Researcher: The target is YiaD, an inner membrane lipoprotein from Capnocytophaga ochracea. The site spans a strand near its C-terminus and the neighbouring helices and loops. The binder is a nanobody, numbered sequentially along its chain.

Target: MDRTYFKTGSDELTEGSEQQLKNIVAILKAYPKAAIRLGGYTDNTGSVEGNKKLSERRANSVLNKLVALGANKAQLSAQGYGAEHPLCPANDTPECKAKNRRIDIRLTAK

Starting binder: QVQLVETGGGLVQAGGSLRLSCATSGFTFSNYDMGWYRQAPGKERELVASISRDGSTIYADSVKGRFTISRDNAKNTISLEMNSLKPDDTAVYYCNILFLLFGGGNNWGQGTQVTVSS

In silico complex, binder last:
């Protein structure tokens, strides 16, 4: 099972992520009216402002990779949410924090 | 804690049908878009179908017209109805919150095996 995640404090993706990005590009090409918003999130370590900036950089990094793989930029947007909306609200153990470090997607239509 | 439990897999002949179910807990299900993924031996896990919180659906080309994703926000479940199954659909099927590559840590369930014989 591949595990794909950002390192703490980094906007670098792991190598196993590229095939999943290609699959998303193929879906976007098949659905030209669909749009995807990429939402970046952090755990609760670091400052509020720093986490928002880091999460936005991570979301934009993914957006740029999708465009490089052939996605239409008009179908994509990115936003950083920092430590907002934790998937694991306790934010206490390394495992809980890892759940909160994520990129989600939201399907939208024009 | 996020939990995802897949059921409904099995052995079926080509042309047959299966219905997969995914029970979820530990998060506010109605606030998230959801997806079914699959992983065949020696291949990467791929998104098969997705359903937004508003009910909009997207399918991989390989399953369009044969698979139907649905959700039940009252029961916190998603389902995948699979018709006209082909040997190429053989894989372990997983559900999860819809995300590109990164699902808030390792939340994957055990999956459910689907095997389609020719």
């Amino acid at each position: 099972m591949d595990r794909t995640y950002f390192k703490t404090g980094s906007d670098e993706l792991t190598e196993g992520s590229e095939q999943q990005l290609k699959n998303i590009v193929a879906i976007l090409k098949a659905y030209p009216k669909a749009a995807i918003r990429l939402g970046g999130y952090t755990d609760n370590t670091g400052s509020v402002e720093g986490n928002k900036k880091l999460s936005e950089r991570r979301a934009n990094s993914v957006l740029n990779k999708l465009v490089a793989l052939g996605a239409n930029k008009a179908q994509l947007s990115a936003q950083g949410y920092g430590a907002e909306h934790p998937l694991c609200p306790a934010n206490d153990t390394p495992e809980c924090k890892a759940k909160n470090r994520r990129i989600d997607i939201r399907l939208t239509a024009k | 804690q996020v939990q995802l439990v897949e059921t409904g897999g099995g052995l079926v002949q080509a042309g047959g049908s299966l219905r997969l179910s995914c029970a979820t807990s530990g998060f506010t299900f109605s606030n998230y878009d959801m997806g079914w993924y699959r992983q065949a031996p020696g291949k990467e896990r791929e998104l098969v179908a997705s359903i937004s919180r508003d009910g909009s659906t997207i399918y991989a080309d390989s399953v369009k017209g044969r698979f139907t994703i649905s959700r039940d926000n009252a029961k916190n479940t998603i389902s995948l109805e699979m018709n006209s199954l082909k040997p190429d659909d053989t894989a372990v099927y997983y559900c999860n919150i819809l995300f590109l590559l990164f699902g808030g840590g390792n939340n994957w369930g055990q999956g459910t095996q689907v095997t389609v014989s020719s």

Modeller: All structures and binding outcomes here are computed predictions, with no measurements behind them.

Researcher: What happens with the binder edits I58D, L98V and G104S?

Modeller: Ile58 in CDR2 rests against target Tyr31 and Leu107. In CDR3, Leu98 meets target Ile105 and Leu107, while Gly104 grazes the surface. The design is inferior by the score and has no reliable pose. Losing hydrophobic contact may be responsible.

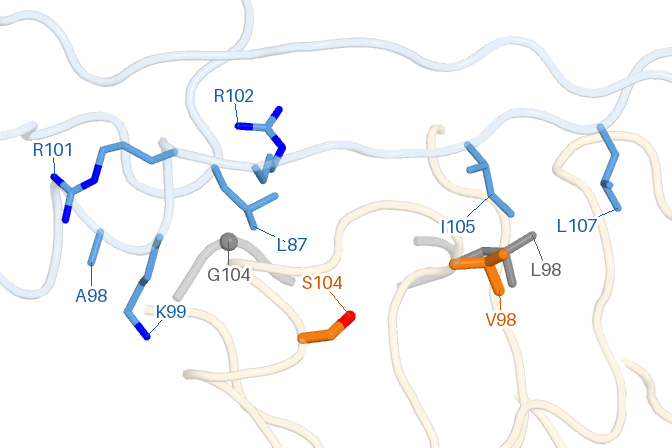
G104S and L98V near target Lys99, Ile105 and Leu107, with old side chains gray, new ones orange and target residues blue. Each close-up shows one of several predicted models, with close polar atoms joined by dashes; the text counts only contacts that most of the models share.

Researcher: And I58E with L100T, again from the start?

Modeller: Ile58 covers target Tyr31 and Leu107, and CDR3's Leu100 contacts target Val62 and Ile105. This is also inferior, with an uncertain placement. Both edits bring polar groups to greasy surfaces, a likely mismatch.

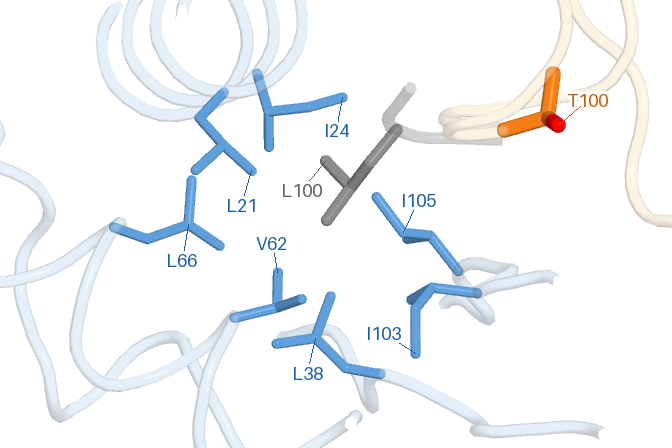
L100T among target Leu21, Val62 and Ile105.

Researcher: What about D33T, R53A and L100F?

Modeller: Asp33 in CDR1 hydrogen-bonds to the backbone of target Leu107, CDR2's Arg53 lies against the similarly charged target Arg106, and Leu100 meets target Val62 and Ile105. By the score, the design is inferior. No dependable pose emerges, but a lost bond or crowding by the ring could outweigh any relief of repulsion.

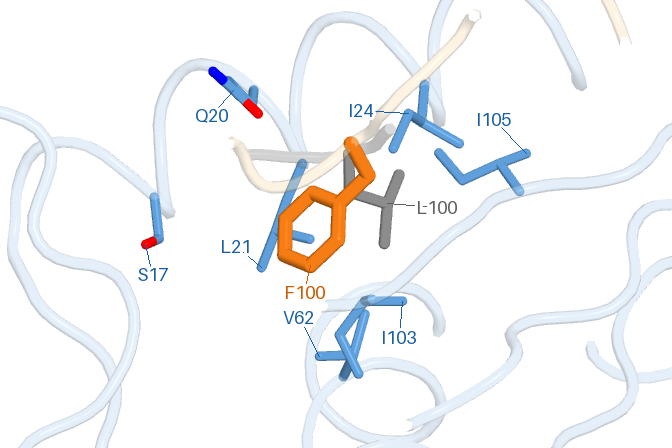
L100F beside target Ile24, Val62 and Ile105.

Researcher: Suppose I58E comes with N107Q?

Modeller: Ile58 leans on target Tyr31 and Leu107, whereas CDR3's Asn107 only brushes target Leu87 and Lys99. The result is inferior, its geometry unresolved. An acid at binder position 58 is a recurring suspect, though it has not appeared alone.

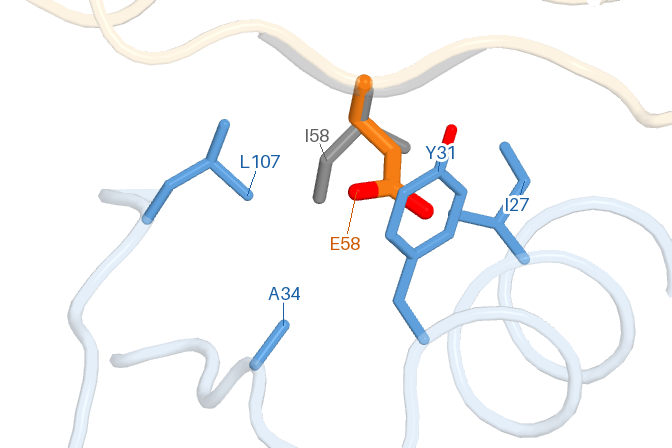
I58E near target Ile27, Tyr31 and Leu107.

Researcher: How do L98E and L101K fare?

Modeller: Leu98 contacts target Ile105 and Leu107, and Leu101, also in CDR3, touches target Gln20. The pair is inferior by the score, with no trustworthy contacts to read. Burying glutamate against a hydrophobic strand would probably be costly.

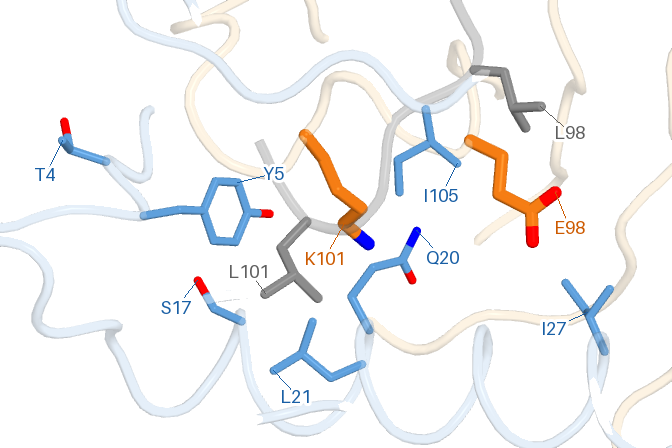
L98E and L101K with target Gln20 and Ile105.

Researcher: And F99R with L101H?

Modeller: CDR3's Phe99 skims target residues 103 to 105, while Leu101 rests on target Gln20. This design is far superior by the score and becomes the working design. His101 keeps that contact and adds a hydrogen bond through its backbone. Binder Gln1 bonds to target Lys99 and Leu100 reaches target Leu21, although Gly105 loses its backbone bond to target Ala98. Arg99 sits near target Arg102, an unfavorable pairing, so the gain may come from the loop settling differently.

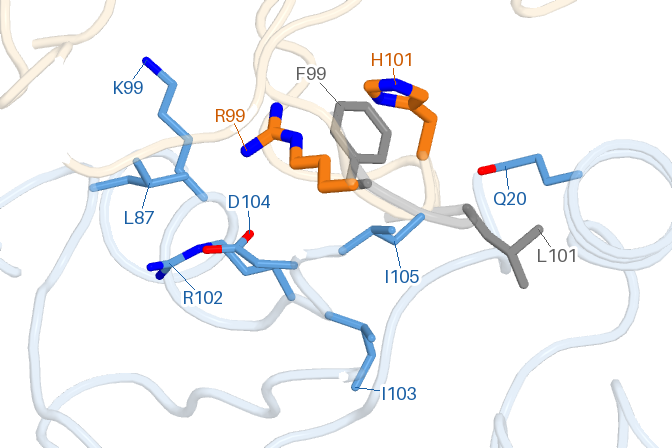
F99R and L101H with target Gln20, Arg102 and Asp104.

Researcher: From there, what do G26F and S52Y do?

Modeller: Gly26 in CDR1 hardly reaches target Leu87, and Ser52 in CDR2 sits against target Leu107. The design is inferior. Phe26 finds no stable partner, Tyr52 keeps serine's contact, and binder Gln1 and Asp33 lose their hydrogen bonds to the target. The added bulk may nudge them out of position.

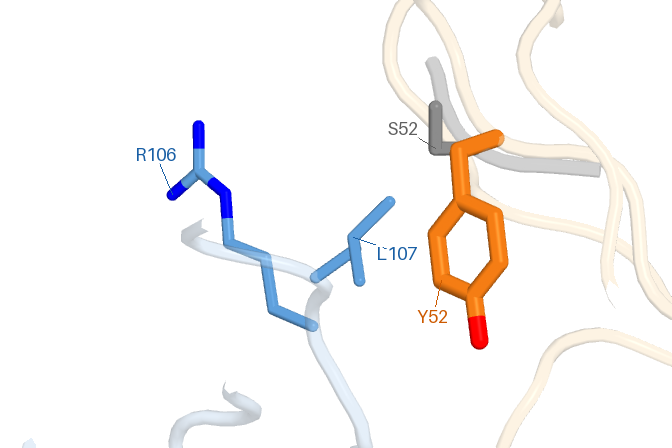
S52Y beside target Arg106 and Leu107.

Researcher: What of D33N, R53G and I58R?

Modeller: Asp33 bonds to target Leu107 and, like Arg53, touches target Arg106. Ile58 lies among target Ile27, Tyr31 and Leu107. By the score this is far inferior, and the binder cannot be placed with confidence. Several contacts along the strand change at once, so the cause is unclear.

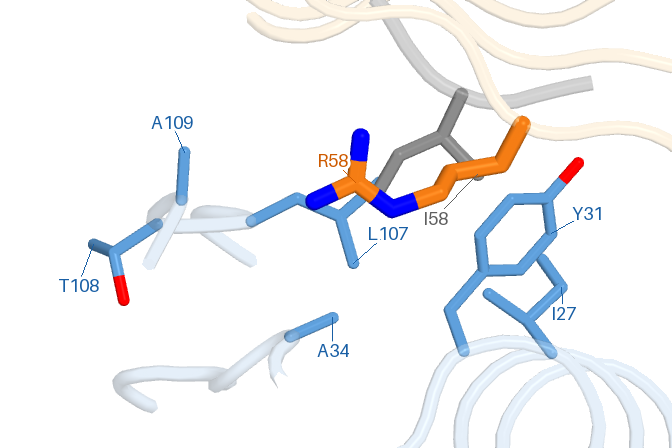
I58R among target Ile27, Tyr31 and Leu107.

Researcher: How about Y32E and L100A?

Modeller: CDR1's Tyr32 rests on target Leu87. Leu100 nestles among target Leu21, Ile24, Val62, Ile103 and Ile105, pairing its backbone with Ile103. The design is far inferior and lacks a reliable pose. Alanine probably underfills that pocket, and glutamate is a poor partner for leucine.

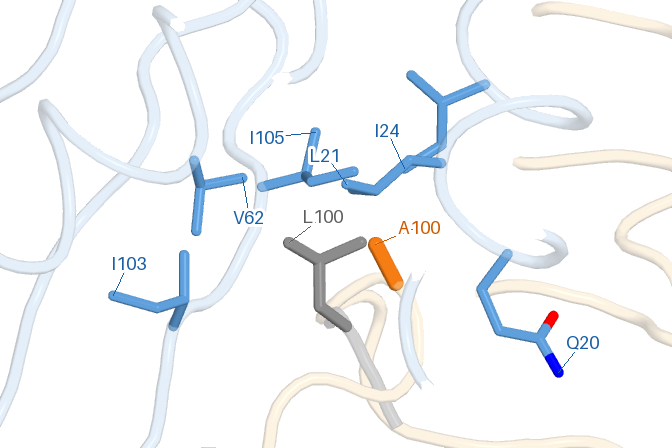
L100A among target Leu21, Ile24, Val62 and Ile103.

Researcher: And R99P, G105S and N107F, all in CDR3?

Modeller: Arg99 is near target Arg102, while Gly105 and Asn107 lightly touch target Lys99. This too is far inferior by the score, with placement uncertain. Proline might distort the backbone between binder Leu98 and Leu100, which both pair with the target strand.

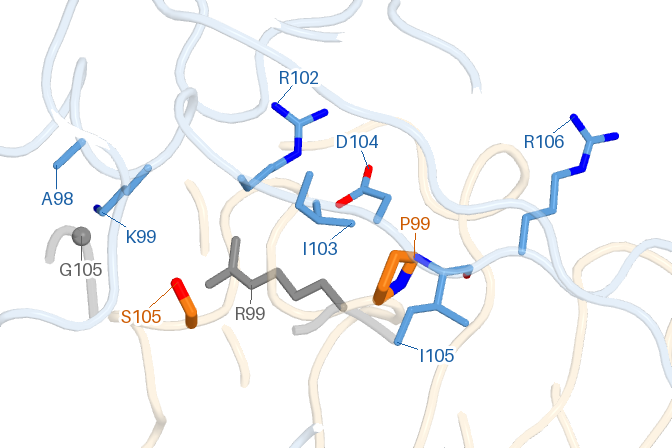
R99P and G105S near target Lys99, Arg102 and Asp104.

Researcher: What follows from S52M, H101Y and N107D?

Modeller: Ser52 meets target Leu107, His101 bonds to target Gln20, and Asn107 grazes target Lys99. The combination is inferior. Met52 keeps its contact and Asp107 settles against target Lys99, but Tyr101 only brushes target Ser17 and binder Gln1 loses its bond. The missing hydrogen bonds may account for it.

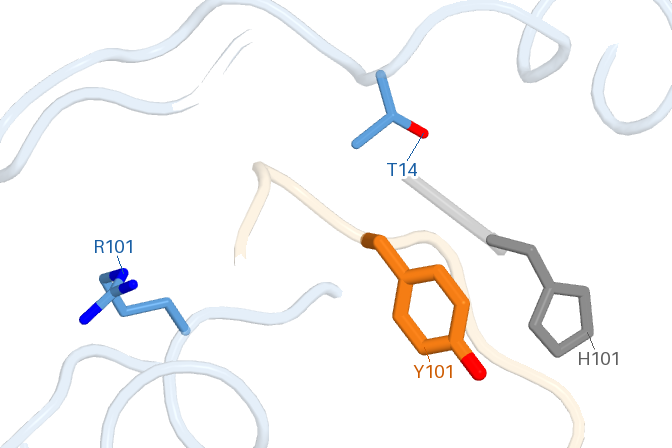
H101Y with target Thr14 and Arg101.

Researcher: What about F27L and Y32L in CDR1?

Modeller: Both rings face target Leu87, Phe27 loosely and Tyr32 closely. The score rates this design inferior. Leu27 remains marginal and Leu32 has no lasting contact, while binder Glu44 and Phe102 let go of target Gln19 and Leu13, respectively. Leucine may lack the reach of tyrosine.

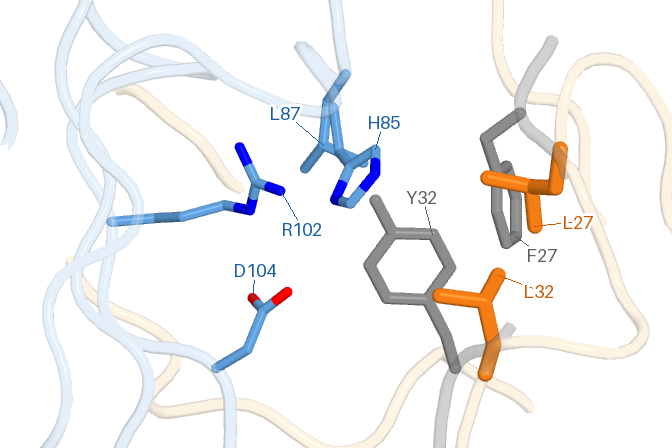
F27L and Y32L near target His85 and Leu87.

Researcher: And Y32W, S52E and L98F?

Modeller: Tyr32 touches target Leu87, Ser52 touches target Leu107, and Leu98 holds target Ile105 through both side chain and backbone. The outcome is far inferior, without a credible pose. All the replacements are larger, so crowding is plausible.

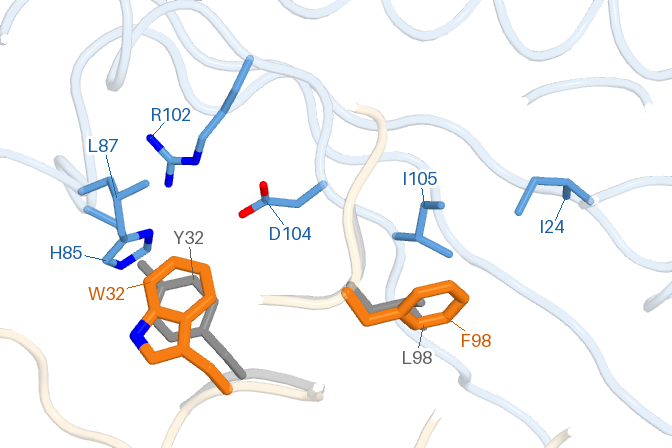
Y32W and L98F with target Leu87 and Ile105.

Researcher: Suppose Y32L is paired with R53M?

Modeller: Tyr32 lies on target Leu87, and Arg53 on target Arg106. By the score, the pair is inferior. Both new side chains merely graze that arginine, which gains a salt bridge to binder Asp33 and a bond to the backbone of binder Asn31. Binder Gln1 loses its bond. The lost packing may outweigh the improved charge balance.

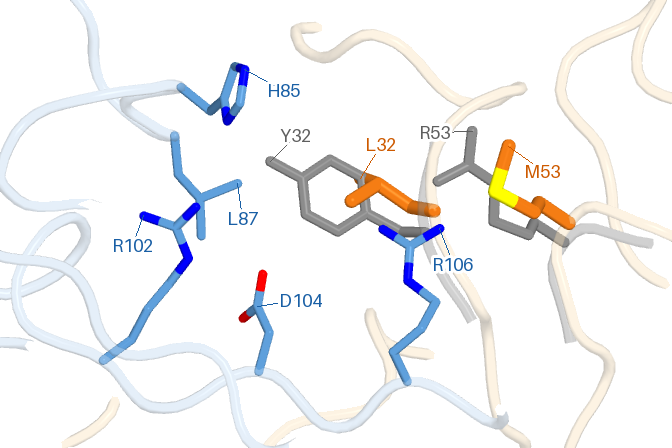
Y32L and R53M with target Leu87 and Arg106.

Researcher: How do D33G, L98I and F102L compare?

Modeller: Asp33 and Leu98 bond to the target backbone at Leu107 and Ile105, and CDR3's Phe102 contacts target Leu13, Ser17 and Ile103. This design is far inferior, and its contacts cannot be assigned. Removing the carboxylate while reshaping the hydrophobic side chains probably loosens the modelled grip on the strand.

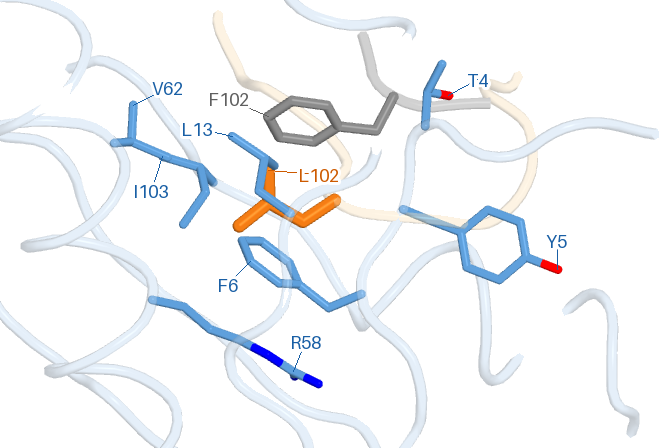
F102L near target Phe6, Leu13 and Ile103.

Researcher: What about F27E with Y32S?

Modeller: Phe27 brushes target Leu87, and Tyr32 presses against it. The result is far inferior by the score, and the pose shifts. Glu27 only skims that target loop, Ser32 has no steady partner, and binder Ile97 and Arg53 lose their packing, despite new contacts for binder Leu100 and Phe102. The CDR1 rings may help orient the nanobody.

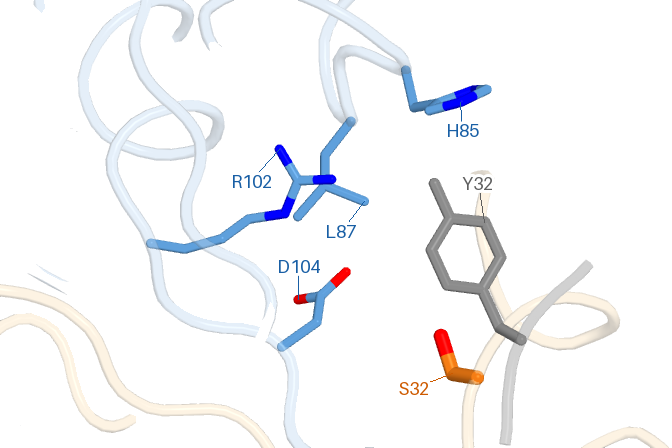
Y32S near target His85, Leu87 and Asp104.

Researcher: And S56R with I58L in CDR2?

Modeller: Ser56 scarcely reaches target Leu107 and Lys110, while Ile58 contacts target Ile27, Tyr31 and Leu107. Far superior by the score, this becomes the working design. Arg56 now lies against target Leu107, and Leu58 retains target Ile27 and Tyr31. Arginine's long chain may cover surface that serine cannot while leucine keeps the patch hydrophobic, but their contributions are not separated.

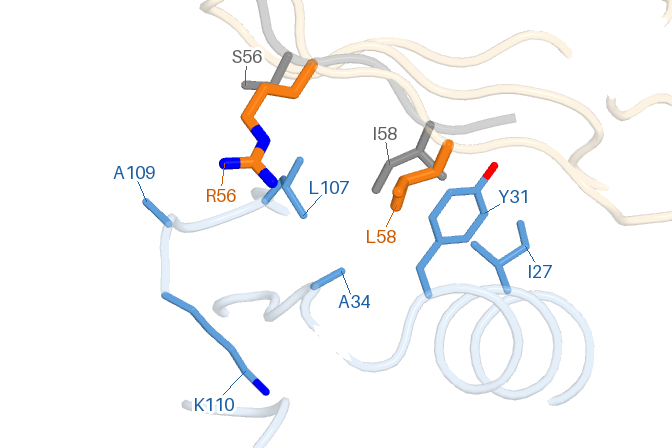
S56R and I58L with target Ile27, Tyr31 and Leu107.

Researcher: On that background, what do R53H, R99T and H101N do?

Modeller: Arg53 still adjoins target Arg106, but Arg99 now touches target Leu87, and His101 meets target Lys99 and Arg102. The design is superior by the score and is carried forward. His53 hydrogen-bonds to target Arg106, Thr99 contacts target Asp104, and Asn101 makes only glancing contacts. Arg56 gains a bond to the backbone of target Leu107, and binder Thr57 and Leu58 engage target Lys110, though binder Gln1 loses its bond. Less positive charge probably suits this arginine-rich strand.

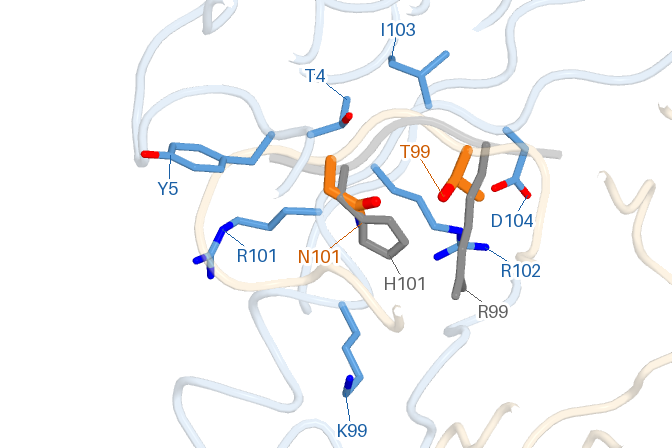
R99T and H101N near target Lys99, Arg102 and Asp104.

Researcher: What happens with D33N and G104A?

Modeller: Asp33 touches target Arg106 and bonds to target Leu107, while Gly104 just reaches target Ala98. Against the working design, this is far inferior. Asn33 bonds to the backbone of target Ile105 instead, Ala104 finds no stable contact, and binder Asn31 and His53 lose their bonds to target Arg106. Aspartate's charge may organize that network, although losing glycine's flexibility could also matter.

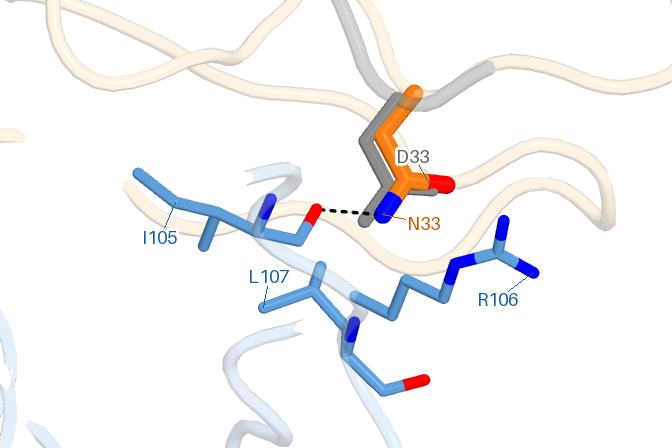
D33N beside target Ile105, Arg106 and Leu107.

Researcher: Which design is best overall?

Modeller: The one carrying R53H, S56R, I58L, F99T and L101N relative to the start. It is far superior to the starting binder by the score, and its interface is predicted with confidence.

Final binder: QVQLVETGGGLVQAGGSLRLSCATSGFTFSNYDMGWYRQAPGKERELVASISHDGRTLYADSVKGRFTISRDNAKNTISLEMNSLKPDDTAVYYCNILTLNFGGGNNWGQGTQVTVSS

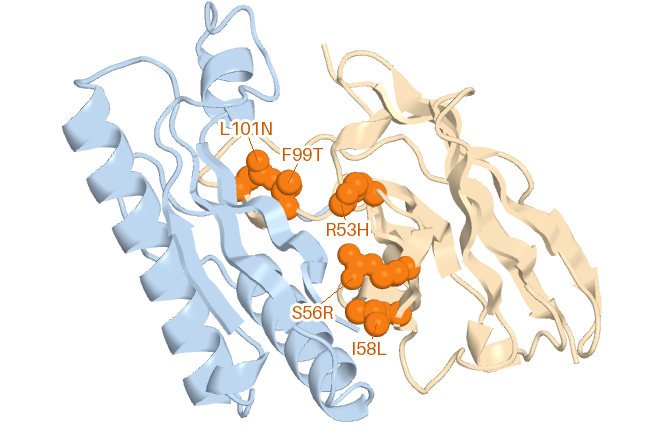
The final complex, with the target pale blue, the binder pale orange and side chains that differ from the start as orange spheres.

Researcher: So what does this target want from a binder?

Modeller: The predictions favor a CDR3 that pairs with the target strand, with Leu98 and Leu100 making backbone bonds to target Ile105 and Ile103, and their side chains and Phe102 packing alongside. In CDR1, they favor Phe27 and Tyr32 against target Leu87, and Asp33 beside target Arg106 and Leu107. In CDR2, they favor a small Ser52, a hydrogen-bonding His53 by target Arg106, a long Arg56 over target Leu107, and an aliphatic Leu58 against target Ile27 and Tyr31. Binder positions 99 and 101 accept modest polar side chains.

Because the edits come in groups, each preference is an inference. With that caution, the predictions argue against charge at binder position 58, bulk at 52, proline at 99, and replacing Tyr32, Asp33, Leu98 or Leu100, even with similar residues.